The target is a probable molybdenum cofactor guanylyltransferase from Leptospira wolffii. The site approached by this antibody Fv is a patch of helices and neighbouring loops, rich in aromatic and basic side chains. All the complexes described here were predicted, and each effect on binding was read from a computed interface score, not measured.

Target sequence: MGSRDITRSIAGLILSGGYSSRMGRDKALLPFGKHHTFLSYTYYKLGRLIPSVFVSIRKDQEKTYSGLYPNYRFVSDEENGWEGPLKGILSLHSILKKEGREASVLVMPVDMPYVYSKTLSELILRFQASGKSVFYKTDEGLEPLCGLYDFSLLSSWQEEENRIEFSPKKRLENSTIECLELSTRERARFRNLNFPQDLKTKG

Starting Fv: VH: EVQLQESGPSLVKPSQTLSLTCSVTGDSVTNYMRSWIRKFPGNKLEYMGYIELDGEIGYHPSLKSRISITRDTSKNQHYLQLSSVTTEDTATYYCANGMGEYWGEGTLVTVSA VL: DIVLTQSPATLSVTPGDSVSLSCRASQSVFNRLHWYQQKSHESPRLLIKYATQLVSGIPSRFSGSGSGTDFTLSINSVETEDFGMYFCQQDTLFSPTFGGGTKLEIK

The predicted pose of the binder on its target:
């Protein structure tokens, strides 16, 4: 399988489970403009870039999300030996691997609606060139929840006998990855929206 | 009821900048992707560019060096500027929203000496 | 830059005929291929979105099929009101593009 197979083997994963819902409301279902939610707008953006987009959810979100988004494909948090964001990421990896797909995963959190499609497409282009995981570096270090995890990296993590590190950031810092720098304007767009008041400052 | 209306000059001289305004009523300009499309003589459509809800702008590659699309939320308008026009830019110009649910009526712009 | 090639350029038919219009993309656009009709002196009208989804208010004689690079707009039993230009359009990247159009005309 050549570089064409690597290109076709990218799946998108939107993180809308527990870590994105800390504010006491389901952030994924907050309105973004009149016609979108955070989730639906994020889904729209990834759908312009890649053919297979999945949404990582908690089991207690299944009924609501399936009702609101009957055409979306969901990955529920099942016991798989992982914690935090890696639970959803490695669940999708497992599902696709069982389907015979050697897919890398472009991860996007639901609470960064202002990250541009061009910024996301650069992750894809750099992955196509190197075959390695690609992440942006912010003022606070790597942004592990908006980046591209290559298939080989995820496979090697899944094969570990003792899993003691569940921080994606710490794992990536100890891995061979490609880091990209952000401009000052791009860094501002990586700001998570945590409260409805944050929406009022964007015009 | 959502309405879009183009306004601007109908005649522009070569080398000048074409400036058009799309006025939006019945909806906020930030609720849809806002785009400009033009129709040439001969029934050919060209998607010129857009501005997304999040502010991201995309342009047709052949126009990238001379096109500008902007919006003003306080006036509920979005704008097209096309610099260094030639007679080949003679077309009917439309503004539209995202999936083309709403289109303006179009405005014919002739580029002529 | 994604090029959309529509064929045929002109299709002459008698009312009542069934027709198919082709749109071929230079690279995959997934299902993000949309179809528009434009009659003389009118603005374009969206017929089909996401390759297959009929827009509310559009007659059921219109249907869309295809994915990836090859797409088809079908009109079962063409009516006199259907004559005009038909365009495909893709929006998979930040630079959407139109096809060159197919003119549907009376024979």
């Amino acid at each position: 399988m050549g570089s064409r197979d690597i290109t076709r083997s990218i799946a998108g994963l939107i993180l809308s489970g527990g870590y994105s819902s800390r504010m006491g409301r389901d952030k994924a279902l907050l309105p973004f403009g009149k016609h979108h939610t955070f989730l639906s707008y994020t889904y729209y953006k990834l759908g312009r870039l890649i053919p297979s987009v999945f949404v990582s959810i908690r089991k207690d979100q299944e009924k609501t999300y399936s009702g609101l988004y009957p055409n979306y494909r969901f990955v529920s948090d099942e016991e798989n030996g992982w914690e935090g964001p890696l639970k959803g990421i490695l669940s999708l990896h497992s599902i696709l691997k069982k389907e015979g797909r050697e897919a890398s995963v472009l991860v996007m959190p639901v609470d960064m609606p202002y990250v541009y499609s061009k910024t996301l497409s650069e992750l894809i282009l750099r992955f196509q060139a190197s075959g390695k995981s690609v992440f942006y570096k912010t003022d606070e270090g790597l942004e592990p929840l908006c980046g591209l995890y290559d298939f080989s990296l995820l496979s090697s993590w899944q094969e570990e006998e003792n899993r003691i590190e569940f921080s994606p950031k710490k794992r990536l810092e100890n891995s061979t990855i490609e880091c990209l720098e952000l401009s000052t304007r791009e860094r501002a767009r990586f700001r998570n929206l945590n409260f409805p008041q944050d929406l009022k400052t964007k015009g | 009821e959502v309405q879009l209306q183009e306004s601007g000059p109908s005649l522009v001289k070569p080398s000048q900048t074409l400036s058009l305004t799309c006025s939006v009523t019945g909806d906020s300009v930030t609720n849809y992707m806002r785009s400009w499309i033009r129709k040439f003589p001969g029934n050919k459509l060209e998607y010129m560019g857009y501005i997304e809800l999040d502010g991201e702008i995309g342009y047709h590659p052949s126009l990238k060096s001379r096109i500008s699309i902007t919006r003003d939320t306080s006036k509920n308008q979005h704008y097209l500027q096309l610099s260094s026009v030639t007679t080949e830019d003679t077309a009917t110009y439309y503004c539209a929203n995202g999936m083309g649910e709403y289109w303006g009526e179009g405005t014919l712009v002739t580029v002529s000496a | 830059d994604i090029v959309l090639t529509q064929s045929p350029a002109t299709l002459s038919v008698t009312p009542g005929d069934s027709v198919s219009l082709s749109c071929r993309a230079s690279q995959s656009v997934f299902n993000r291929l949309h179809w528009y009709q434009q009659k003389s002196h009118e603005s374009p009208r969206l017929l089909i979105k996401y390759a297959t989804q009929l827009v509310s208010g559009i007659p059921s004689r219109f249907s869309g099929s295809g994915s990836g690079t090859d797409f088809t707009l079908s009109i079962n039993s063409v009516e006199t009101e259907d004559f005009g230009m038909y365009f495909c359009q893709q929006d998979t990247l930040f630079s959407p593009t139109f096809g060159g159009g197919t003119k549907l005309e009376i024979k």

Heavy- and light-chain residues carry the prefixes H: and L:, target residues have none, and numbering runs sequentially along each chain instead of following an antibody scheme.

In the starting model, CDR-H1 met Lys34 and His35. In CDR-H2, H:Glu52 formed a salt bridge with Arg48 and H:Asp54 another with Lys45, while H:Glu56 hydrogen-bonded to the backbone of Ser117 and Lys118. The light chain covered Gly47 to Pro51 and reached Lys118. This design was the first template, meaning the leading design on which each mutant was built and against which it was judged.

The first mutant, H:Tyr32Thr, was predicted to be harmless. Threonine still rested against His35 but lacked the tyrosine's hydrogen bond to it. That bond seemed dispensable, although a new one between H:Asp54 and Tyr41 may have compensated. Like any mutation that only matched the template, it was not carried forward.

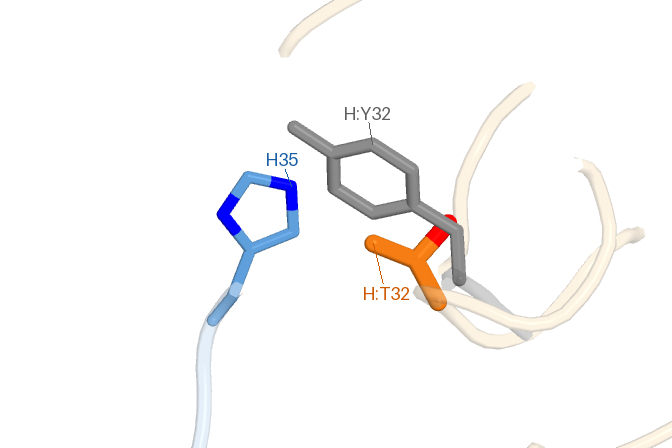
H:Tyr32Thr beside His35, with the old side chain in gray, the new one in orange and the target in blue. In every panel, a dashed line is a polar contact in that particular model; the discussion ignores those that don't recur across predictions.

H:Tyr50Asp + L:Phe30Leu + L:Thr92Ser was far inferior by the score. L:Phe30 had lain across Leu49, Ile50 and Pro51, whereas the other two residues only grazed Arg48. The mutant could not be placed reliably on the target, so there were no new contacts to read and no single mutation to blame.

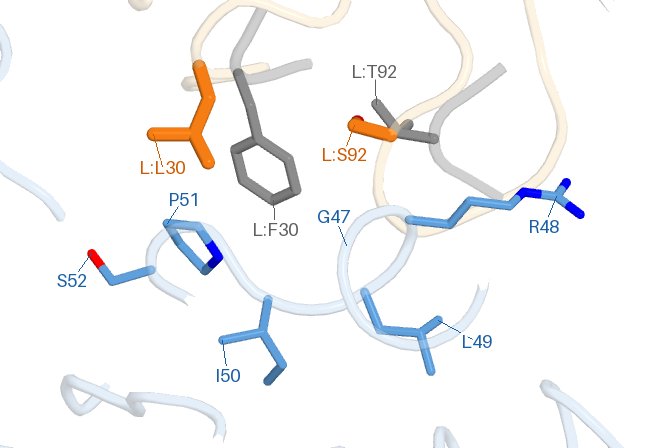
L:Phe30Leu and L:Thr92Ser with the target stretch from Gly47 to Ser52.

L:Thr92Asn alone was predicted to be harmful. Asparagine, like threonine, hardly reached Arg48, but the backbone of L:Asp91 lost its hydrogen bond to that arginine, and L:Phe30 came away from Leu49 and Ile50. The cost was probably indirect, through the positioning of nearby light-chain residues.

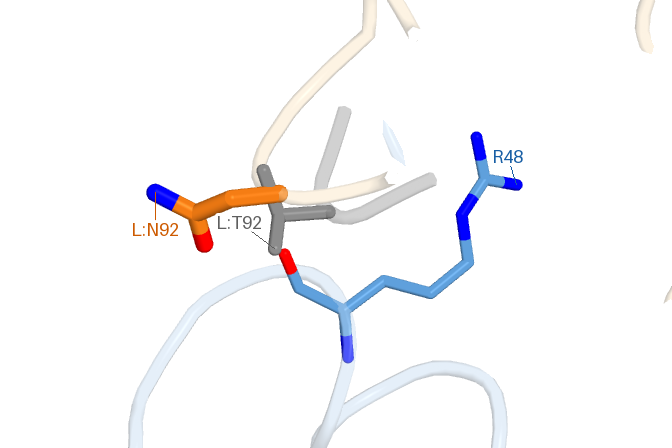
L:Thr92Asn next to Arg48.

H:Tyr32Asn + H:Tyr50Trp + H:Gly55Arg scored about level with the template. Where glycine had only brushed Tyr116, arginine lay against Tyr114 and hydrogen-bonded to the backbone of Lys202 and Gly203. The tryptophan stayed at the fringe of Arg48, the asparagine nearly let go of His35, and H:Glu56 and H:Ile57 lost contacts with Lys118. Gains and losses may have cancelled.

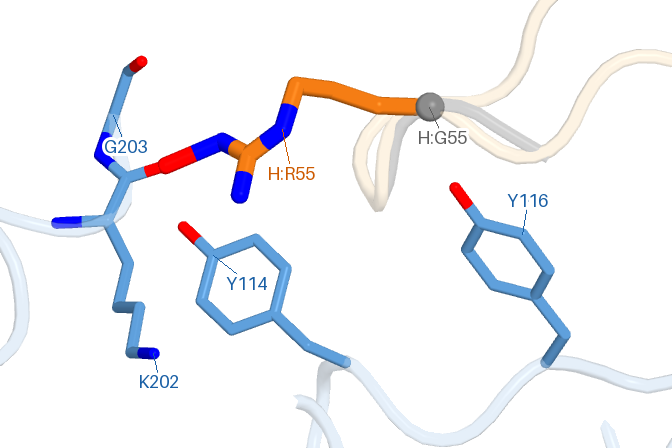
H:Gly55Arg with Tyr114, Tyr116, Lys202 and Gly203.

For H:Asp27Glu + H:Leu53Asn + H:Glu56Lys, the predicted harm was large, and no dependable complex emerged. H:Asp27 had been peripheral, but H:Leu53 had sat against Phe32 and Tyr41, and H:Glu56 had held the backbone of Ser117 and Lys118. Asparagine offers little nonpolar surface, and lysine cannot accept hydrogen bonds as a carboxylate does, so either could have contributed.

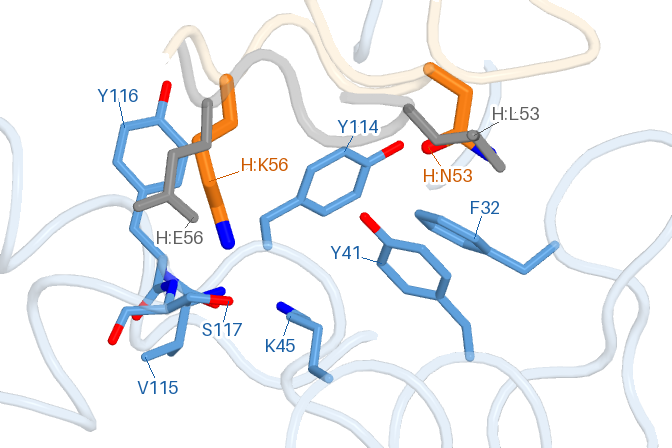
H:Glu56Lys and H:Leu53Asn laid onto the template's pose, near Phe32, Tyr41, Lys45 and Tyr114 to Ser117.

H:Ile57Asn + L:Phe30Trp + L:Phe94Met was markedly inferior by the score. The backbone hydrogen bond from H:Ile57 to Lys118 disappeared, tryptophan kept Ile50 and Pro51 but not Leu49, and methionine left Lys118 for Arg48, Leu49 and Ser117. H:Asp54 also traded Tyr41 and Tyr116 for a salt bridge with Arg189, suggesting that the Fv as a whole had shifted.

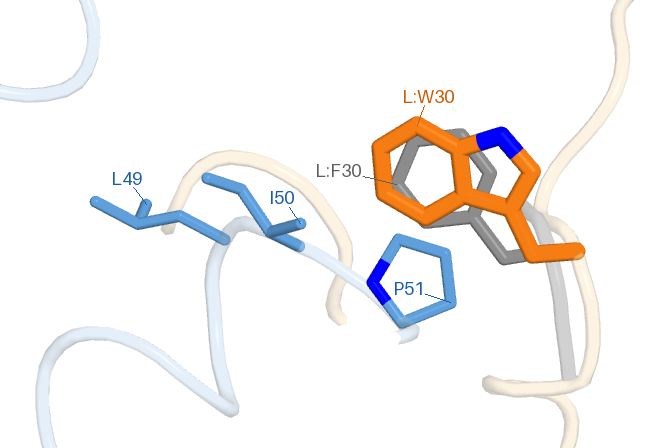
L:Phe30Trp by Leu49, Ile50 and Pro51, with the old binder laid onto the new pose.

H:Tyr50Asp + L:Thr92Gln + L:Phe94Tyr was predicted to be very harmful. The first two positions had bordered Arg48 and L:Phe94 had leaned on Lys118, but the mutant's placement was too uncertain to interpret. H:Tyr50Asp had now appeared in two poor mutants, although both also altered L:Thr92, which left the cause open.

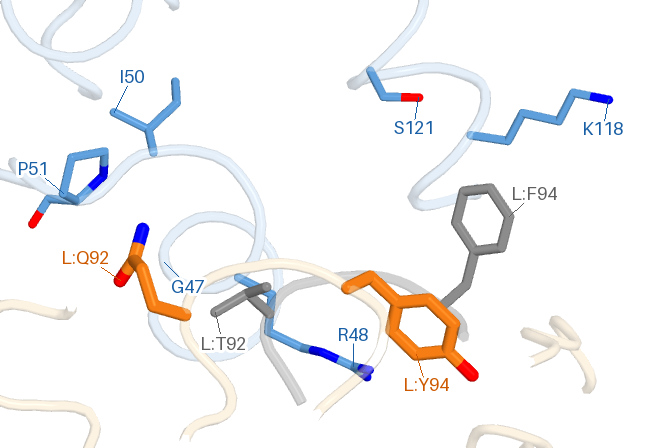
L:Thr92Gln and L:Phe94Tyr with Gly47, Arg48, Ile50, Pro51, Lys118 and Ser121.

By the score, H:Tyr32Gln + L:Arg32Asp + L:Pro96Asp was far inferior. L:Arg32 had pressed against Gly47 and the like-charged Arg48, and L:Pro96 lay at the edge of Arg48, so acids might have seemed suitable. Yet no credible binding mode was found. Lost packing or crowding of carboxylates could explain this, but the change opposite His35 could not be excluded.

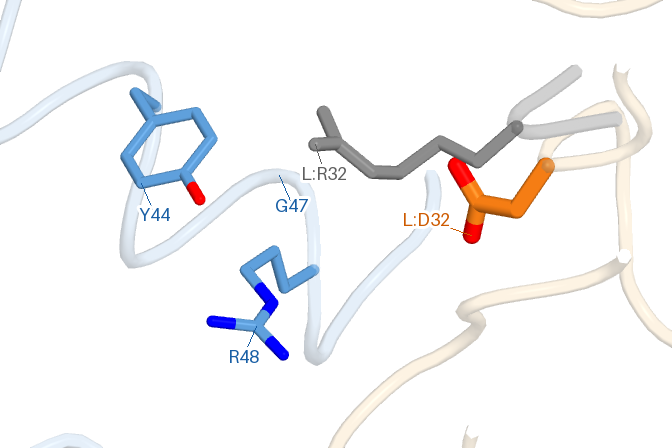
L:Arg32Asp laid onto the template's pose, beside Tyr44, Gly47 and Arg48.

The single mutation H:Asp54Tyr was predicted to be severely harmful. Aspartate had nestled among Tyr41, Tyr114 and Tyr116 while pairing with Lys45. With tyrosine the complex could no longer be modelled with confidence, plausibly because this recess had no room for another ring.

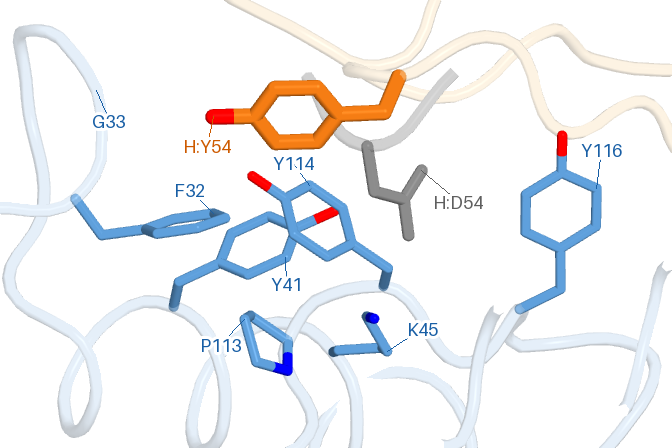
H:Asp54Tyr among Phe32, Tyr41, Lys45, Tyr114 and Tyr116.

L:Pro96Phe was superior by the score and became the new template. Proline had scarcely reached Arg48, whereas phenylalanine lay against it, and an aromatic ring is a good partner for arginine's flat guanidinium and aliphatic stem. L:Phe94 also gained contact with Leu49. The added packing apparently outweighed the loss of the hydrogen bond from the L:Asp91 backbone to Arg48.

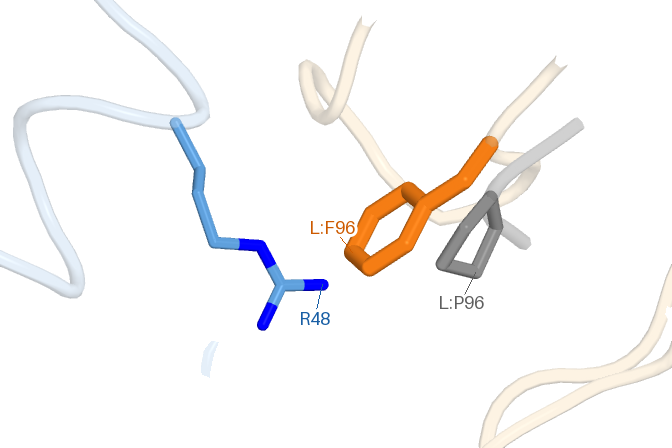
L:Pro96Phe next to Arg48.

On this template, H:Asp54Leu was predicted to be strongly harmful. Leucine kept the contacts with the surrounding tyrosines and added Phe32, but the Lys45 salt bridge was gone and H:Glu52 no longer rested on Tyr44. Despite its aromatic lining, the recess seemed ill suited to a bulkier, nonpolar occupant.

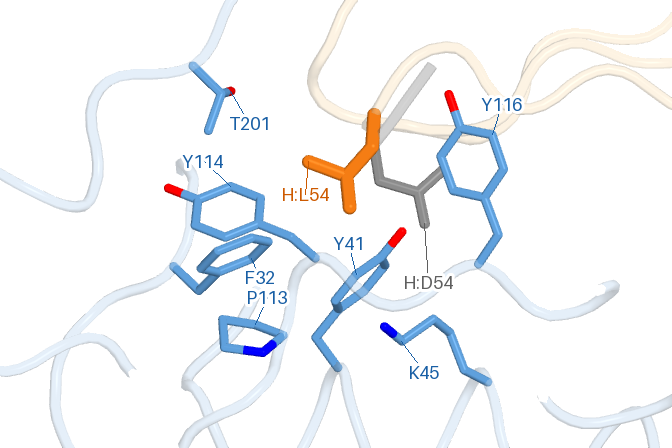
H:Asp54Leu with Phe32, Tyr41, Lys45, Tyr114 and Tyr116.

H:Asp54Ser was predicted to be harmless, leaving the template unchanged. Serine also gave up the salt bridge, and of the tyrosines it retained only Tyr114, while elsewhere H:Tyr32 bonded to His35 and L:Arg32 reached Tyr44. Taken with the tyrosine and leucine mutants, this suggested that small size and polarity mattered more here than charge.

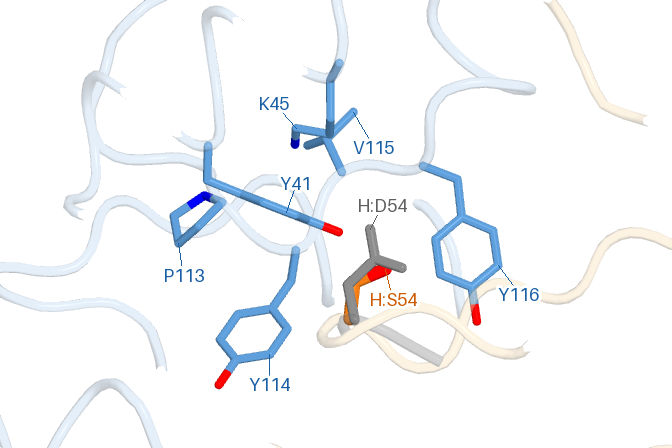
H:Asp54Ser with Tyr41, Lys45 and Pro113 to Tyr116.

H:Tyr50Gln + L:Phe30Val + L:Phe94Asn came out inferior by the score. In the current template H:Tyr50 hydrogen-bonded to Arg48, which glutamine failed to do. Valine held Pro51 but not Leu49 or Ile50. Asparagine exchanged the ring's broad contact with Leu49, Ser117, Lys118 and Ser121 for hydrogen bonds to Arg48 and Ser117. These probably could not repay the combined loss of aromatic surface.

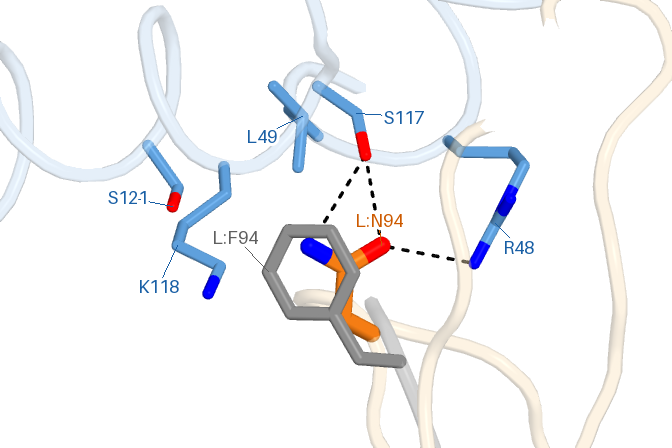
L:Phe94Asn with Arg48, Leu49, Ser117, Lys118 and Ser121.

H:Met33Val was neutral by the score and was not kept. Methionine had only skimmed Tyr44 and Arg48, and valine made no consistent contact with the target, so there was presumably little to lose.

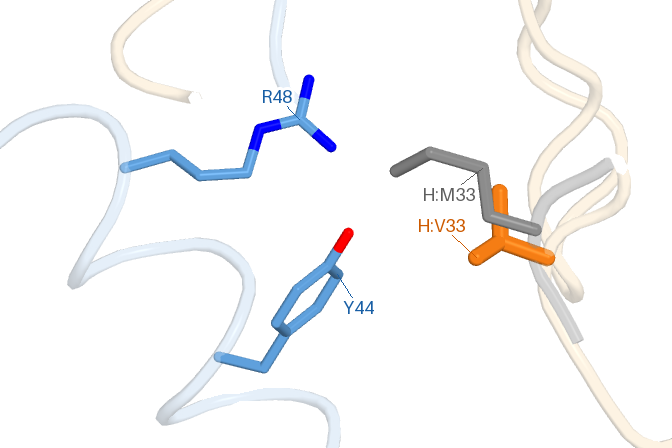
H:Met33Val near Tyr44 and Arg48.

H:Asn31Asp + H:Met33Arg + L:Leu93Phe was predicted to be helpful, and all three mutations joined L:Pro96Phe in the template. Aspartate preserved the contacts with Lys34, whose charge it should complement. The long arginine hydrogen-bonded to Tyr44, and phenylalanine added packing against Leu49 while its backbone stayed bonded to Arg48. Tyr41 switched its hydrogen bond from H:Glu52 to H:Asp54, and L:Arg32 gained contact with Tyr44. No mutant separated the three contributions.

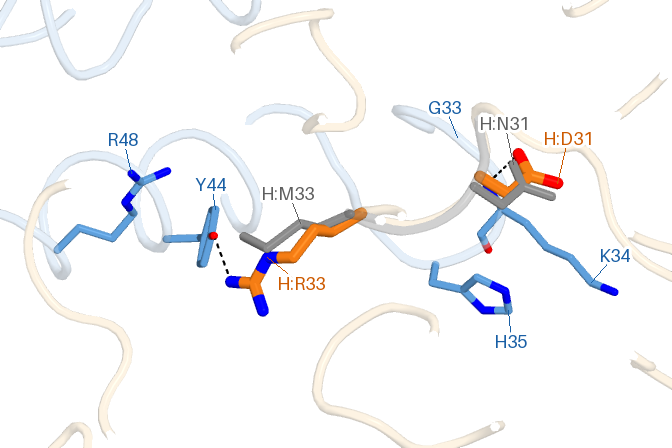
H:Asn31Asp and H:Met33Arg with Gly33, Lys34, His35, Tyr44 and Arg48.

L:Phe94Leu was predicted to be harmless and was not adopted. Leucine stayed against Ser117 and Lys118 but lost Leu49 and Ser121, and the H:Ile57 backbone released Lys118. A smaller hydrophobic residue seemed sufficient, perhaps because L:Phe93 now covered Leu49.

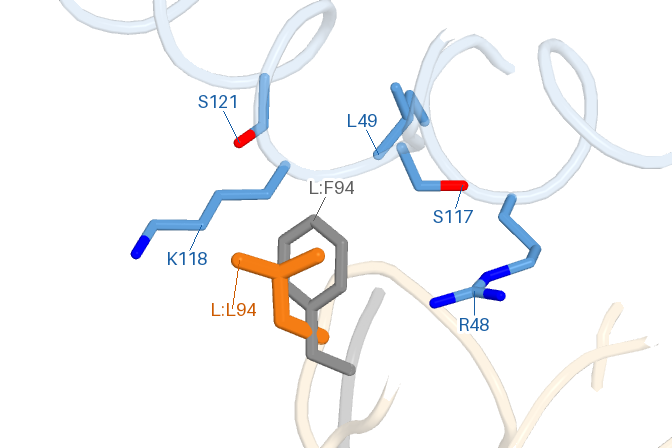
L:Phe94Leu with Arg48, Leu49, Ser117, Lys118 and Ser121.

The best design overall therefore carried H:Asn31Asp + H:Met33Arg + L:Leu93Phe + L:Pro96Phe. It was superior to the starting Fv by the score, and its interface was predicted with confidence.

Final Fv: VH: EVQLQESGPSLVKPSQTLSLTCSVTGDSVTDYRRSWIRKFPGNKLEYMGYIELDGEIGYHPSLKSRISITRDTSKNQHYLQLSSVTTEDTATYYCANGMGEYWGEGTLVTVSA VL: DIVLTQSPATLSVTPGDSVSLSCRASQSVFNRLHWYQQKSHESPRLLIKYATQLVSGIPSRFSGSGSGTDFTLSINSVETEDFGMYFCQQDTFFSFTFGGGTKLEIK

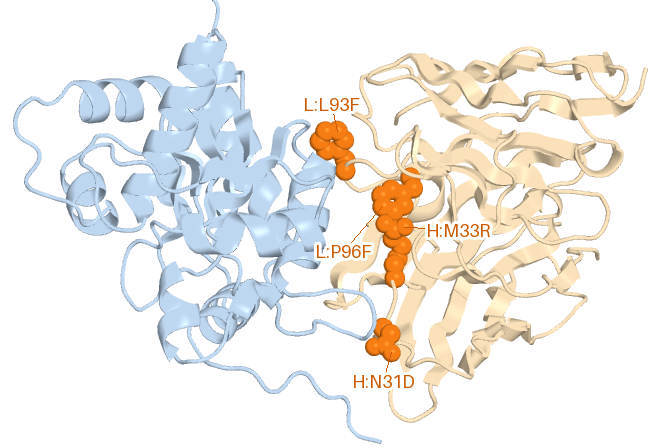
The final complex, with the target in pale blue, the Fv in pale orange and the side chains that differ from the start as orange spheres.

The predictions favored a binder that surrounds Arg48, with a salt bridge from H:Glu52, hydrogen bonds from H:Tyr50 and the L:Phe93 backbone, and the ring of L:Phe96, the only change predicted to help on its own. Beside it, they favored hydrophobic cover of Leu49 to Pro51 by L:Phe30 and L:Phe93, and phenylalanine or leucine at L:94 against Ser117 and Lys118. On the heavy chain, the preferred design placed an acid by Lys34 at H:31, a long hydrogen-bond donor to Tyr44 at H:33, a hydrophobic residue against Phe32 and Tyr41 at H:53 and an acceptor for the target backbone at H:56, although the evidence for these came from combined mutations.

At H:54 the predictions called for a small polar residue, aspartate or serine, and strongly disfavored leucine and tyrosine. They also argued against asparagine at L:92, against stripping several aromatic residues at once, and against the combinations that brought extra aspartates close to Arg48.